The target was a DUF596 domain-containing protein from Cupriavidus.

Target sequence: MFSKERAEEIAYLTEGMALDAVWMYVRQDYGKFEDSKNAFFWLLGRFLDSGVIKIGKRGNIIKGDSSDIVELFRRSFPLSEEELEEGTGLAIWFFSDSCPGGAVWIGENGEEEWT

Starting minibinder sequence: RELRRRRRDMSSEEREEEYEEFRENAKAMYKELKEKIRDRLRRYRKRKGKDSEEEFLEVMAEYKDLEDEFFEELISMEKKHREERRERREERRR

In silico complex, binder last:
């Protein structure tokens, strides 16, 4: 998986962006879809544990432990890159109803930046 | 005399400000692209069966090209900034 330093770097680089940007950095570092998928789940769990992100959908923050939230993503995540992209070449699954939610970046004062 | 210093050897603070401005601009560009992708997806899904899949895929291919160009530039600038941070750490050790 990522080093602590690389994980923190990706958080810094993607702050304020949707989860598909996080996926893009994971894909940049990992070659195969399954490796990237596992690395993405690990990274998401780390972001949730540290509190830099929460997951929100339709104005509601999803509650639960970080592991529970990651499991929601794991269960719903496409089985192939083709399914993730639906033929577009873009990770459009992140904008679909089957995705558990989007990134909500949490600032120092608890302010929320919805993506 | 101070102009020469600014042009050639920007301070650590000035370099960080330049990178932060780049990041702000990059976020704005990404948000615009994301909004266009999201809008086109919403329209296609709402009008499923009425909108051509071929036309949808052609529009998304254009957004794909833009996204590829965006991330290529972003990654290039991130590498440059990472090298600058490494140089600052080495200077502090001296």
């Amino acid at each position: 998986m990522f080093s602590k330093e690389r994980a923190e770097e990706i958080a810094y680089l993607t702050e304020g962006m949707a989860l598909d940007a996080v996926w893009m950095y994971v894909r940049q570092d990992y070659g195969k879809f399954e490796d990237s998928k596992n690395a993405f789940f690990w990274l998401l769990g780390r972001f949730l544990d540290s509190g830099v992100i929460k997951i929100g959908k339709r104005g509601n923050i999803i509650k639960g432990d970080s592991s529970d939230i990651v499991e929601l993503f794991r269960r719903s995540f496409p089985l192939s890159e083709e399914e993730l992209e639906e033929g577009t070449g873009l990770a459009i699954w992140f904008f679909s109803d089957s995705c558990p939610g989007g990134a909500v970046w949490i600032g120092e004062n608890g302010e929320e930046e919805w993506t | 005399r101070e102009l020469r210093r600014r042009r050639r050897d920007m301070s650590s603070e000035e370099r960080e400000e330049e990178y932060e401005e780049f990041r702000e601009n990059a976020k704005a560009m990404y948000k615009e692209l994301k909004e266009k992708i999201r809008d086109r997806l919403r329209r296609y899904r709402k009008r499923k069966g009425k909108d051509s899949e071929e036309e949808f895929l052609e529009v998304m291919a254009e957004y794909k090209d833009l996204e590829d160009e965006f991330f290529e530039e972003l990654i290039s600038m991130e590498k440059k900034h990472r090298e600058e941070r490494r140089e600052r750490r080495e200077e502090r050790r001296r």

The structures and binding effects described here, however plausible, were computed rather than measured.

The first mutant, R85Y in the binder's second helix, ranked about level with the starting design, which remained the incumbent. Neither arginine nor tyrosine made a lasting contact with the target.

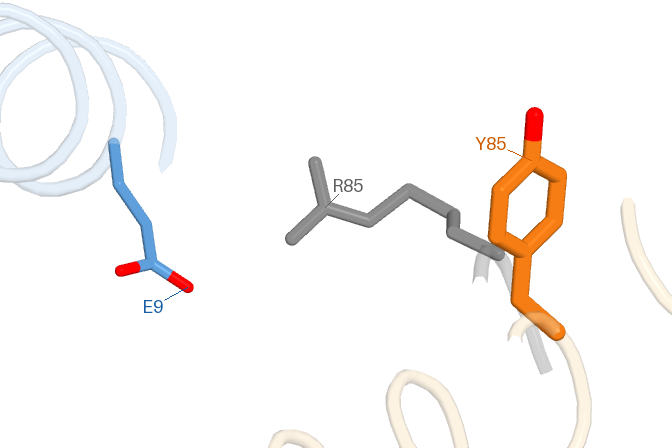
R85Y and target E9, with the old side chain in gray, the new one in orange and the target residue in blue. These views use one predicted model apiece and draw its polar contacts as dashes; the text counts only contacts that most of the models share.

I37V+E78Q left computed binding essentially unchanged. In the first helix, the smaller valine still lay against target L90 and F95. In the second, glutamine stayed on target L13 and traded its hydrogen bond to Y25 for one to E9, perhaps an even exchange.

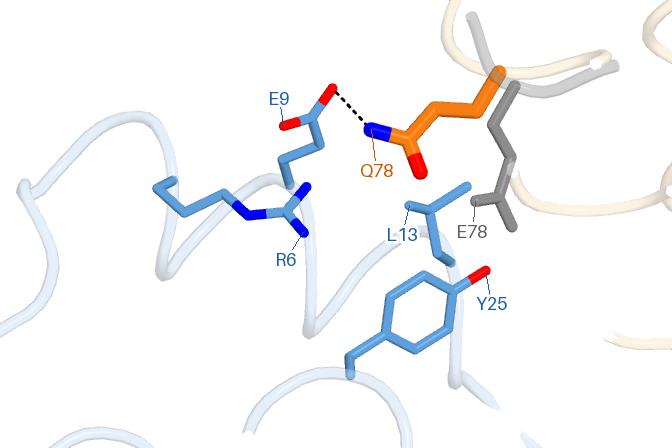
E78Q with target R6, E9, L13 and Y25.

K27R, in the first helix, was predicted to be harmless. Lysine had rested on G16 in a target loop, whereas arginine, with the same charge, only grazed E15, G16 and M17.

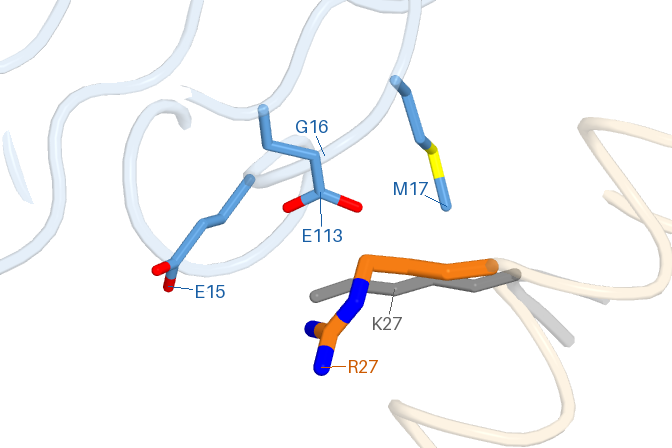
K27R with target E15, G16, M17 and E113.

With K64F, in the second helix, predicted affinity fell. The ring met the same target loop residues as lysine, G89 and L90, and binder K27 gained a contact with target E15, so the contacts did not explain the drop.

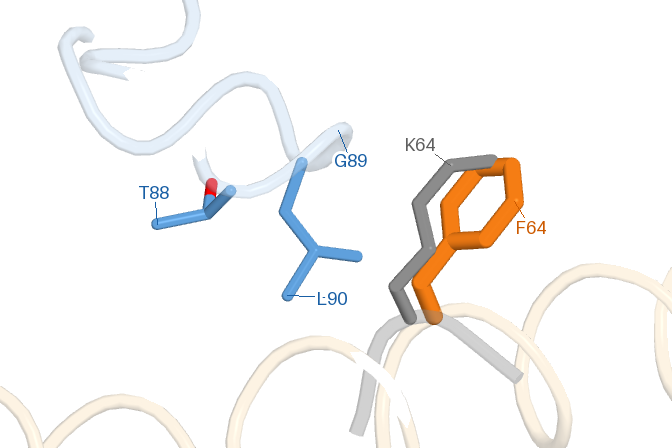
K64F with target T88, G89 and L90.

L41E+D68A ranked worse than the incumbent. Leucine in the first helix had sat against target I92, which glutamate hardly reached, while binder position 68 had no stable contact before or after. Replacing a hydrophobic contact with a charge was the likelier cause, though neither mutation was tried alone.

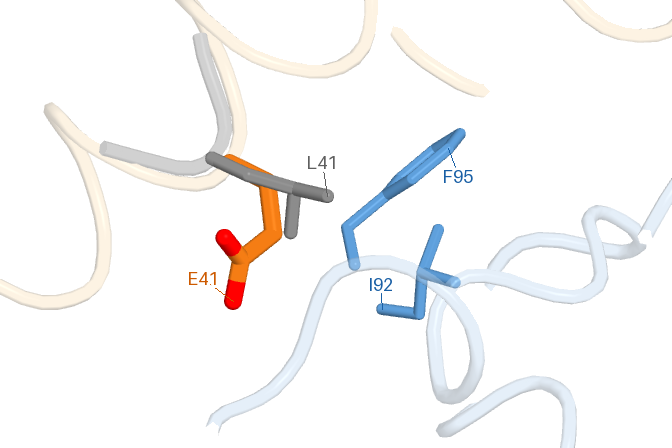
L41E with target I92 and F95.

Computed binding went down sharply for I75P+E78D, both in the second helix. Proline kept target Y25 but lost Q28. The shorter aspartate kept target L13 but lost both packing and hydrogen bonding with Y25, although binder F71 now touched that ring. Proline lacks the backbone NH that holds a helix together, so distortion may have compounded these losses.

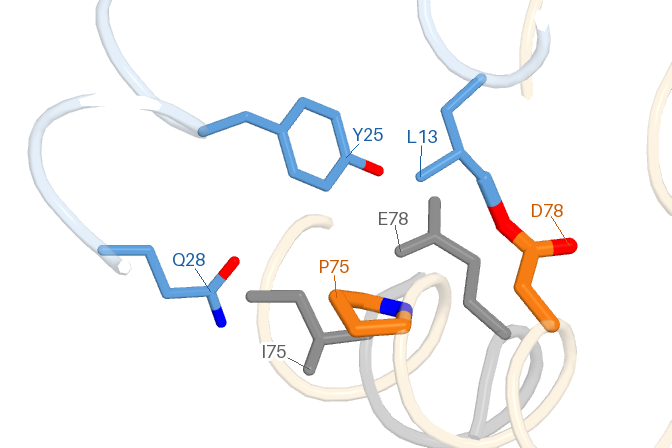
I75P+E78D with target L13, Y25 and Q28.

R38L+M60I was predicted to be harmful. Leucine in the first helix touched target F95 but could not replace arginine's hydrogen bond to the T115 backbone. Isoleucine in the second retained target T88 and lost L90, while binder F56 and L57 both came off T88. Either the missing bond or the looser hold on this loop could have been responsible.

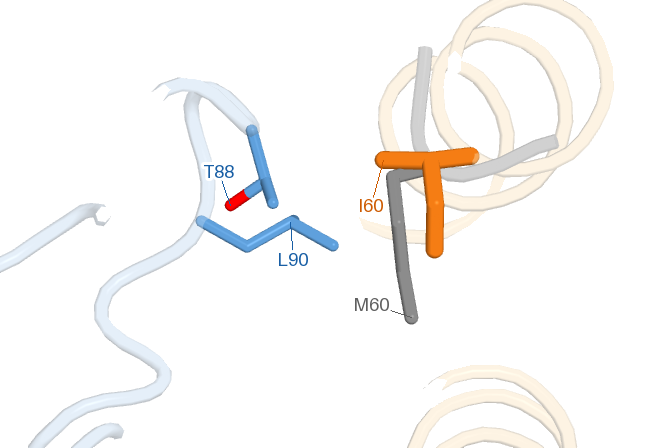
M60I with target T88 and L90.

Predicted affinity held steady with E20K+L57F. Lysine in the first helix gave up only a glancing contact with target Y12. Phenylalanine in the second covered target G87 as well as T88, without evident benefit.

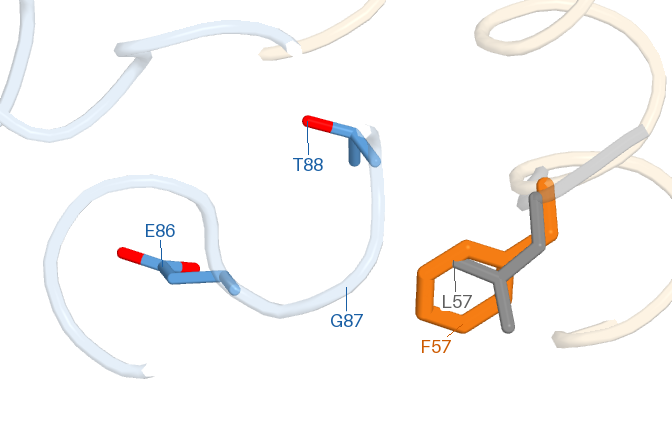
L57F with target E86, G87 and T88.

The mutant K27R+R45D ranked alongside the incumbent. This time binder R27 hydrogen-bonded to the backbone of target E15. Further along the first helix, aspartate lost the salt bridge to target E86 and the contact with S96, and binder L57 also left target T88. The changes either offset one another or mattered little.

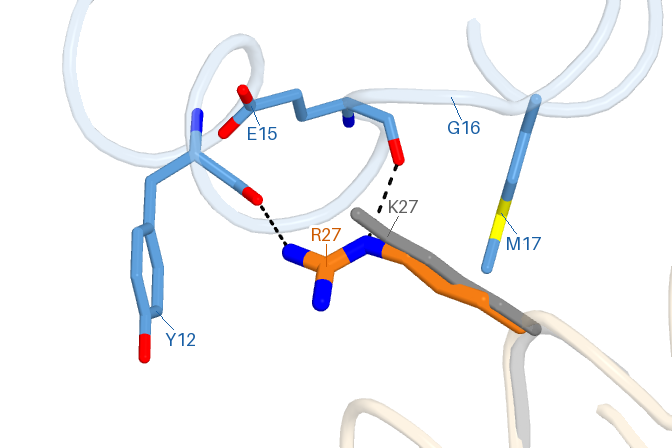
K27R with target Y12, E15, G16 and M17.

Y30H+D68P ranked far worse. Histidine in the first helix preserved the hydrogen bond to target D20 but not tyrosine's packing against M17 and A21. Proline, within the second helix, merely brushed target L90. Binder L41, R45 and L57 also parted from target I92, E86 and T88, respectively. Such scattered losses suggested a disturbed helix, though its cost could not be separated from that of the smaller ring.

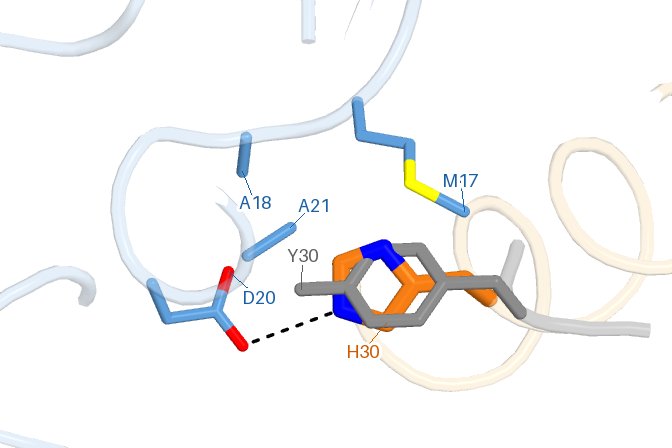
Y30H with target M17, A18, D20 and A21.

R45V on its own was predicted to be harmless. Valine made no persistent contact, forfeiting the salt bridge to target E86 and the packing against S96. As with aspartate at this position, those interactions appeared dispensable.

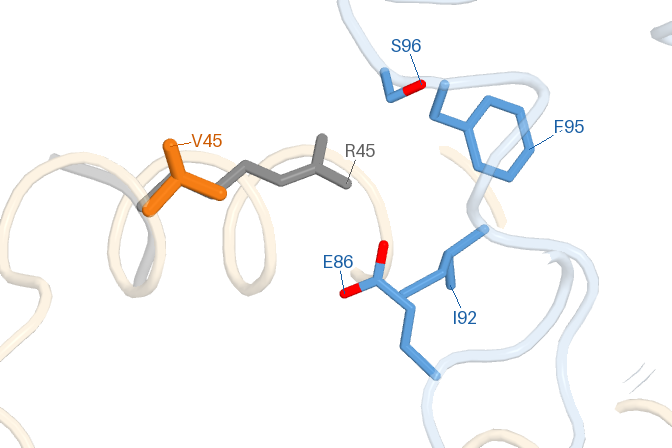
R45V with target E86, I92, F95 and S96.

For M60S+F71R, both in the second helix, predicted affinity fell steeply. Serine reached target T88 but no longer L90, and arginine reached target M24 but no longer A21. Binder L57 also lost target T88. Both mutations put polar groups against hydrophobic surface, where shedding water was probably costly.

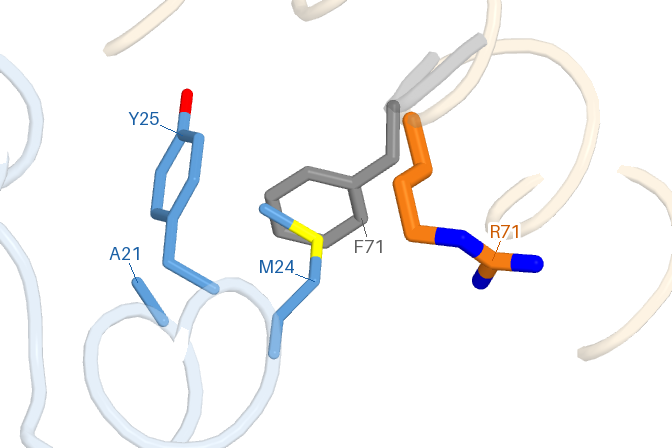
F71R with target A21, M24 and Y25.

Computed binding went down with E78V+R82K, late in the second helix. Valine lay against target Y12 and L13 but lost Y25, hydrogen bond included. Lysine scarcely met target E9, with which arginine had formed a salt bridge despite the nearby positive charge of target R6. New contacts from binder Y19, K27 and L57 apparently did not make up for these losses.

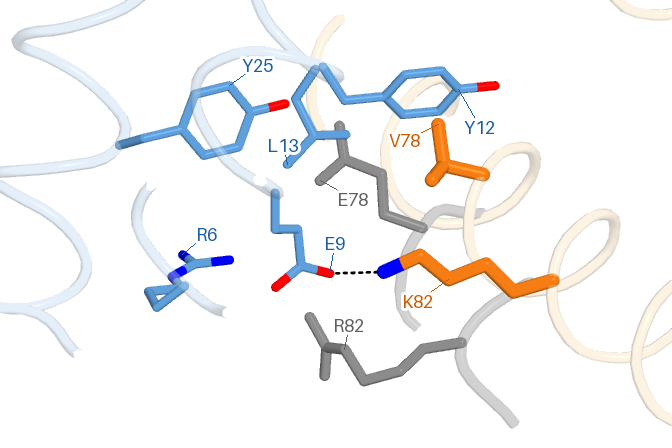
E78V+R82K with target R6, E9, Y12, L13 and Y25.

F71W ranked better and replaced the starting design as the incumbent. Tryptophan kept phenylalanine's contacts with target A21 and M24 and added Y25, so its larger ring probably covered this face of the target helix more fully. Elsewhere, binder K27 reached target M17, and binder R45 hydrogen-bonded to the backbone of target F95.

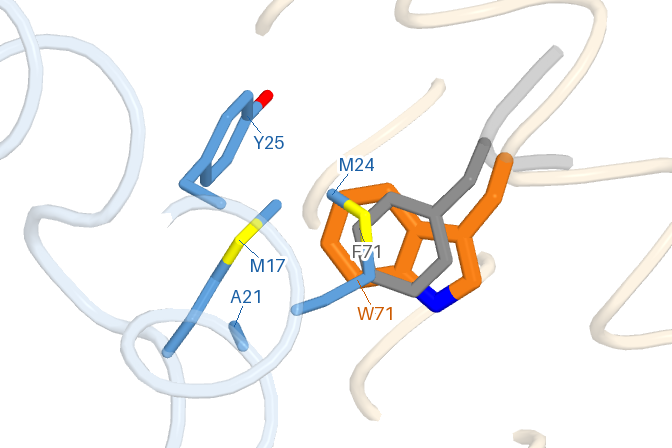
F71W with target M17, A21, M24 and Y25.

R23Y+K27P, made on the F71W incumbent, was predicted to be very harmful. Both first-helix positions kept their packing, tyrosine on target Y12 and L13 and proline on M17, but their hydrogen bonds to the target backbone at L13 and E15 vanished. Binder Y30 also lost its bond to the target A18 backbone, and binder E78 left target Y25 and sat near the like-charged E9. A proline-induced bend might have spread the damage.

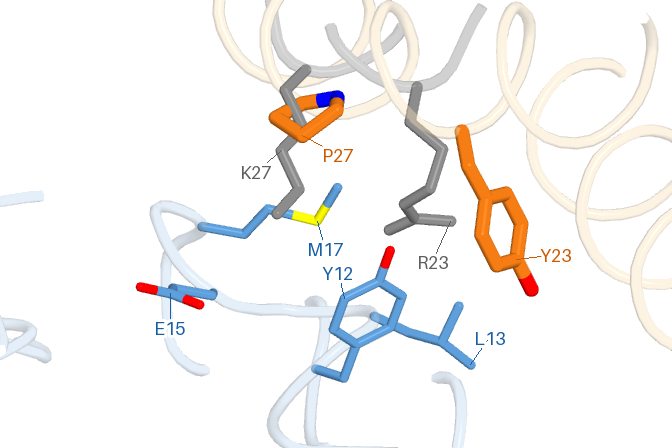
R23Y+K27P with target Y12, L13, E15 and M17.

With E2L+I75F added to F71W, predicted affinity rose, and this mutant became the incumbent. In the F71W design, isoleucine had touched target M24 and Q28; phenylalanine spanned Y25 as well. Binder K27 gained a hydrogen bond to the target Y12 backbone, while binder I37 lost target L90. Position 2, in a binder loop, had no consistent partner in either form, making the new ring the likelier contributor, although it was not tested alone.

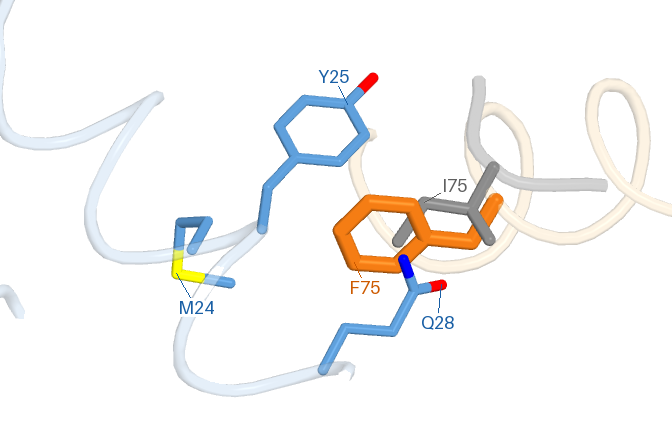
I75F with target M24, Y25 and Q28.

The best design overall was E2L+F71W+I75F, which ranked better than the start and had a confidently predicted interface.

Final sequence: RLLRRRRRDMSSEEREEEYEEFRENAKAMYKELKEKIRDRLRRYRKRKGKDSEEEFLEVMAEYKDLEDEFWEELFSMEKKHREERRERREERRR

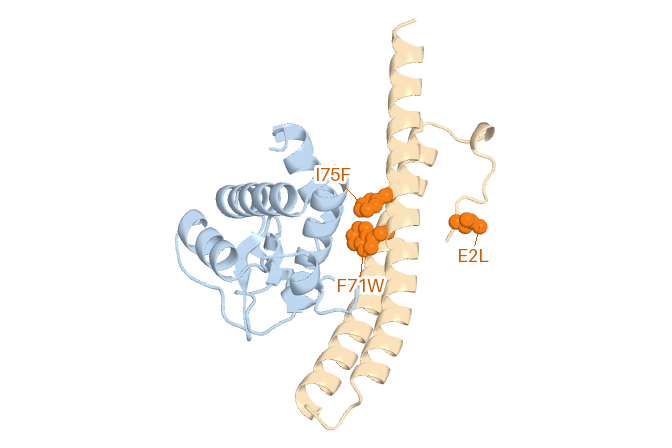
The final complex, with the target in pale blue, the binder in pale orange and the side chains of E2L+F71W+I75F as orange spheres.

Against this target, the predictions favored large aromatics facing the helix that carries A21, M24, Y25 and Q28: tryptophan at binder position 71 and, less certainly, phenylalanine at 75. Paired mutants suggested keeping tyrosine at 30 for target M17, D20 and A21, leucine at 41 for target I92, and methionine at 60 for target T88 and L90. They also pointed to long polar side chains: arginine at 23 and lysine or arginine at 27 for the target backbone, glutamate or glutamine at 78 for target Y25 or E9, and arginine at 82 for target E9.

Binder positions 20, 37, 45, 57 and 85 tolerated the substitutions tried. The predictions disfavored phenylalanine at 64, along with mutants that put proline inside either helix or charged or small polar residues at the hydrophobic positions 41, 60 and 71.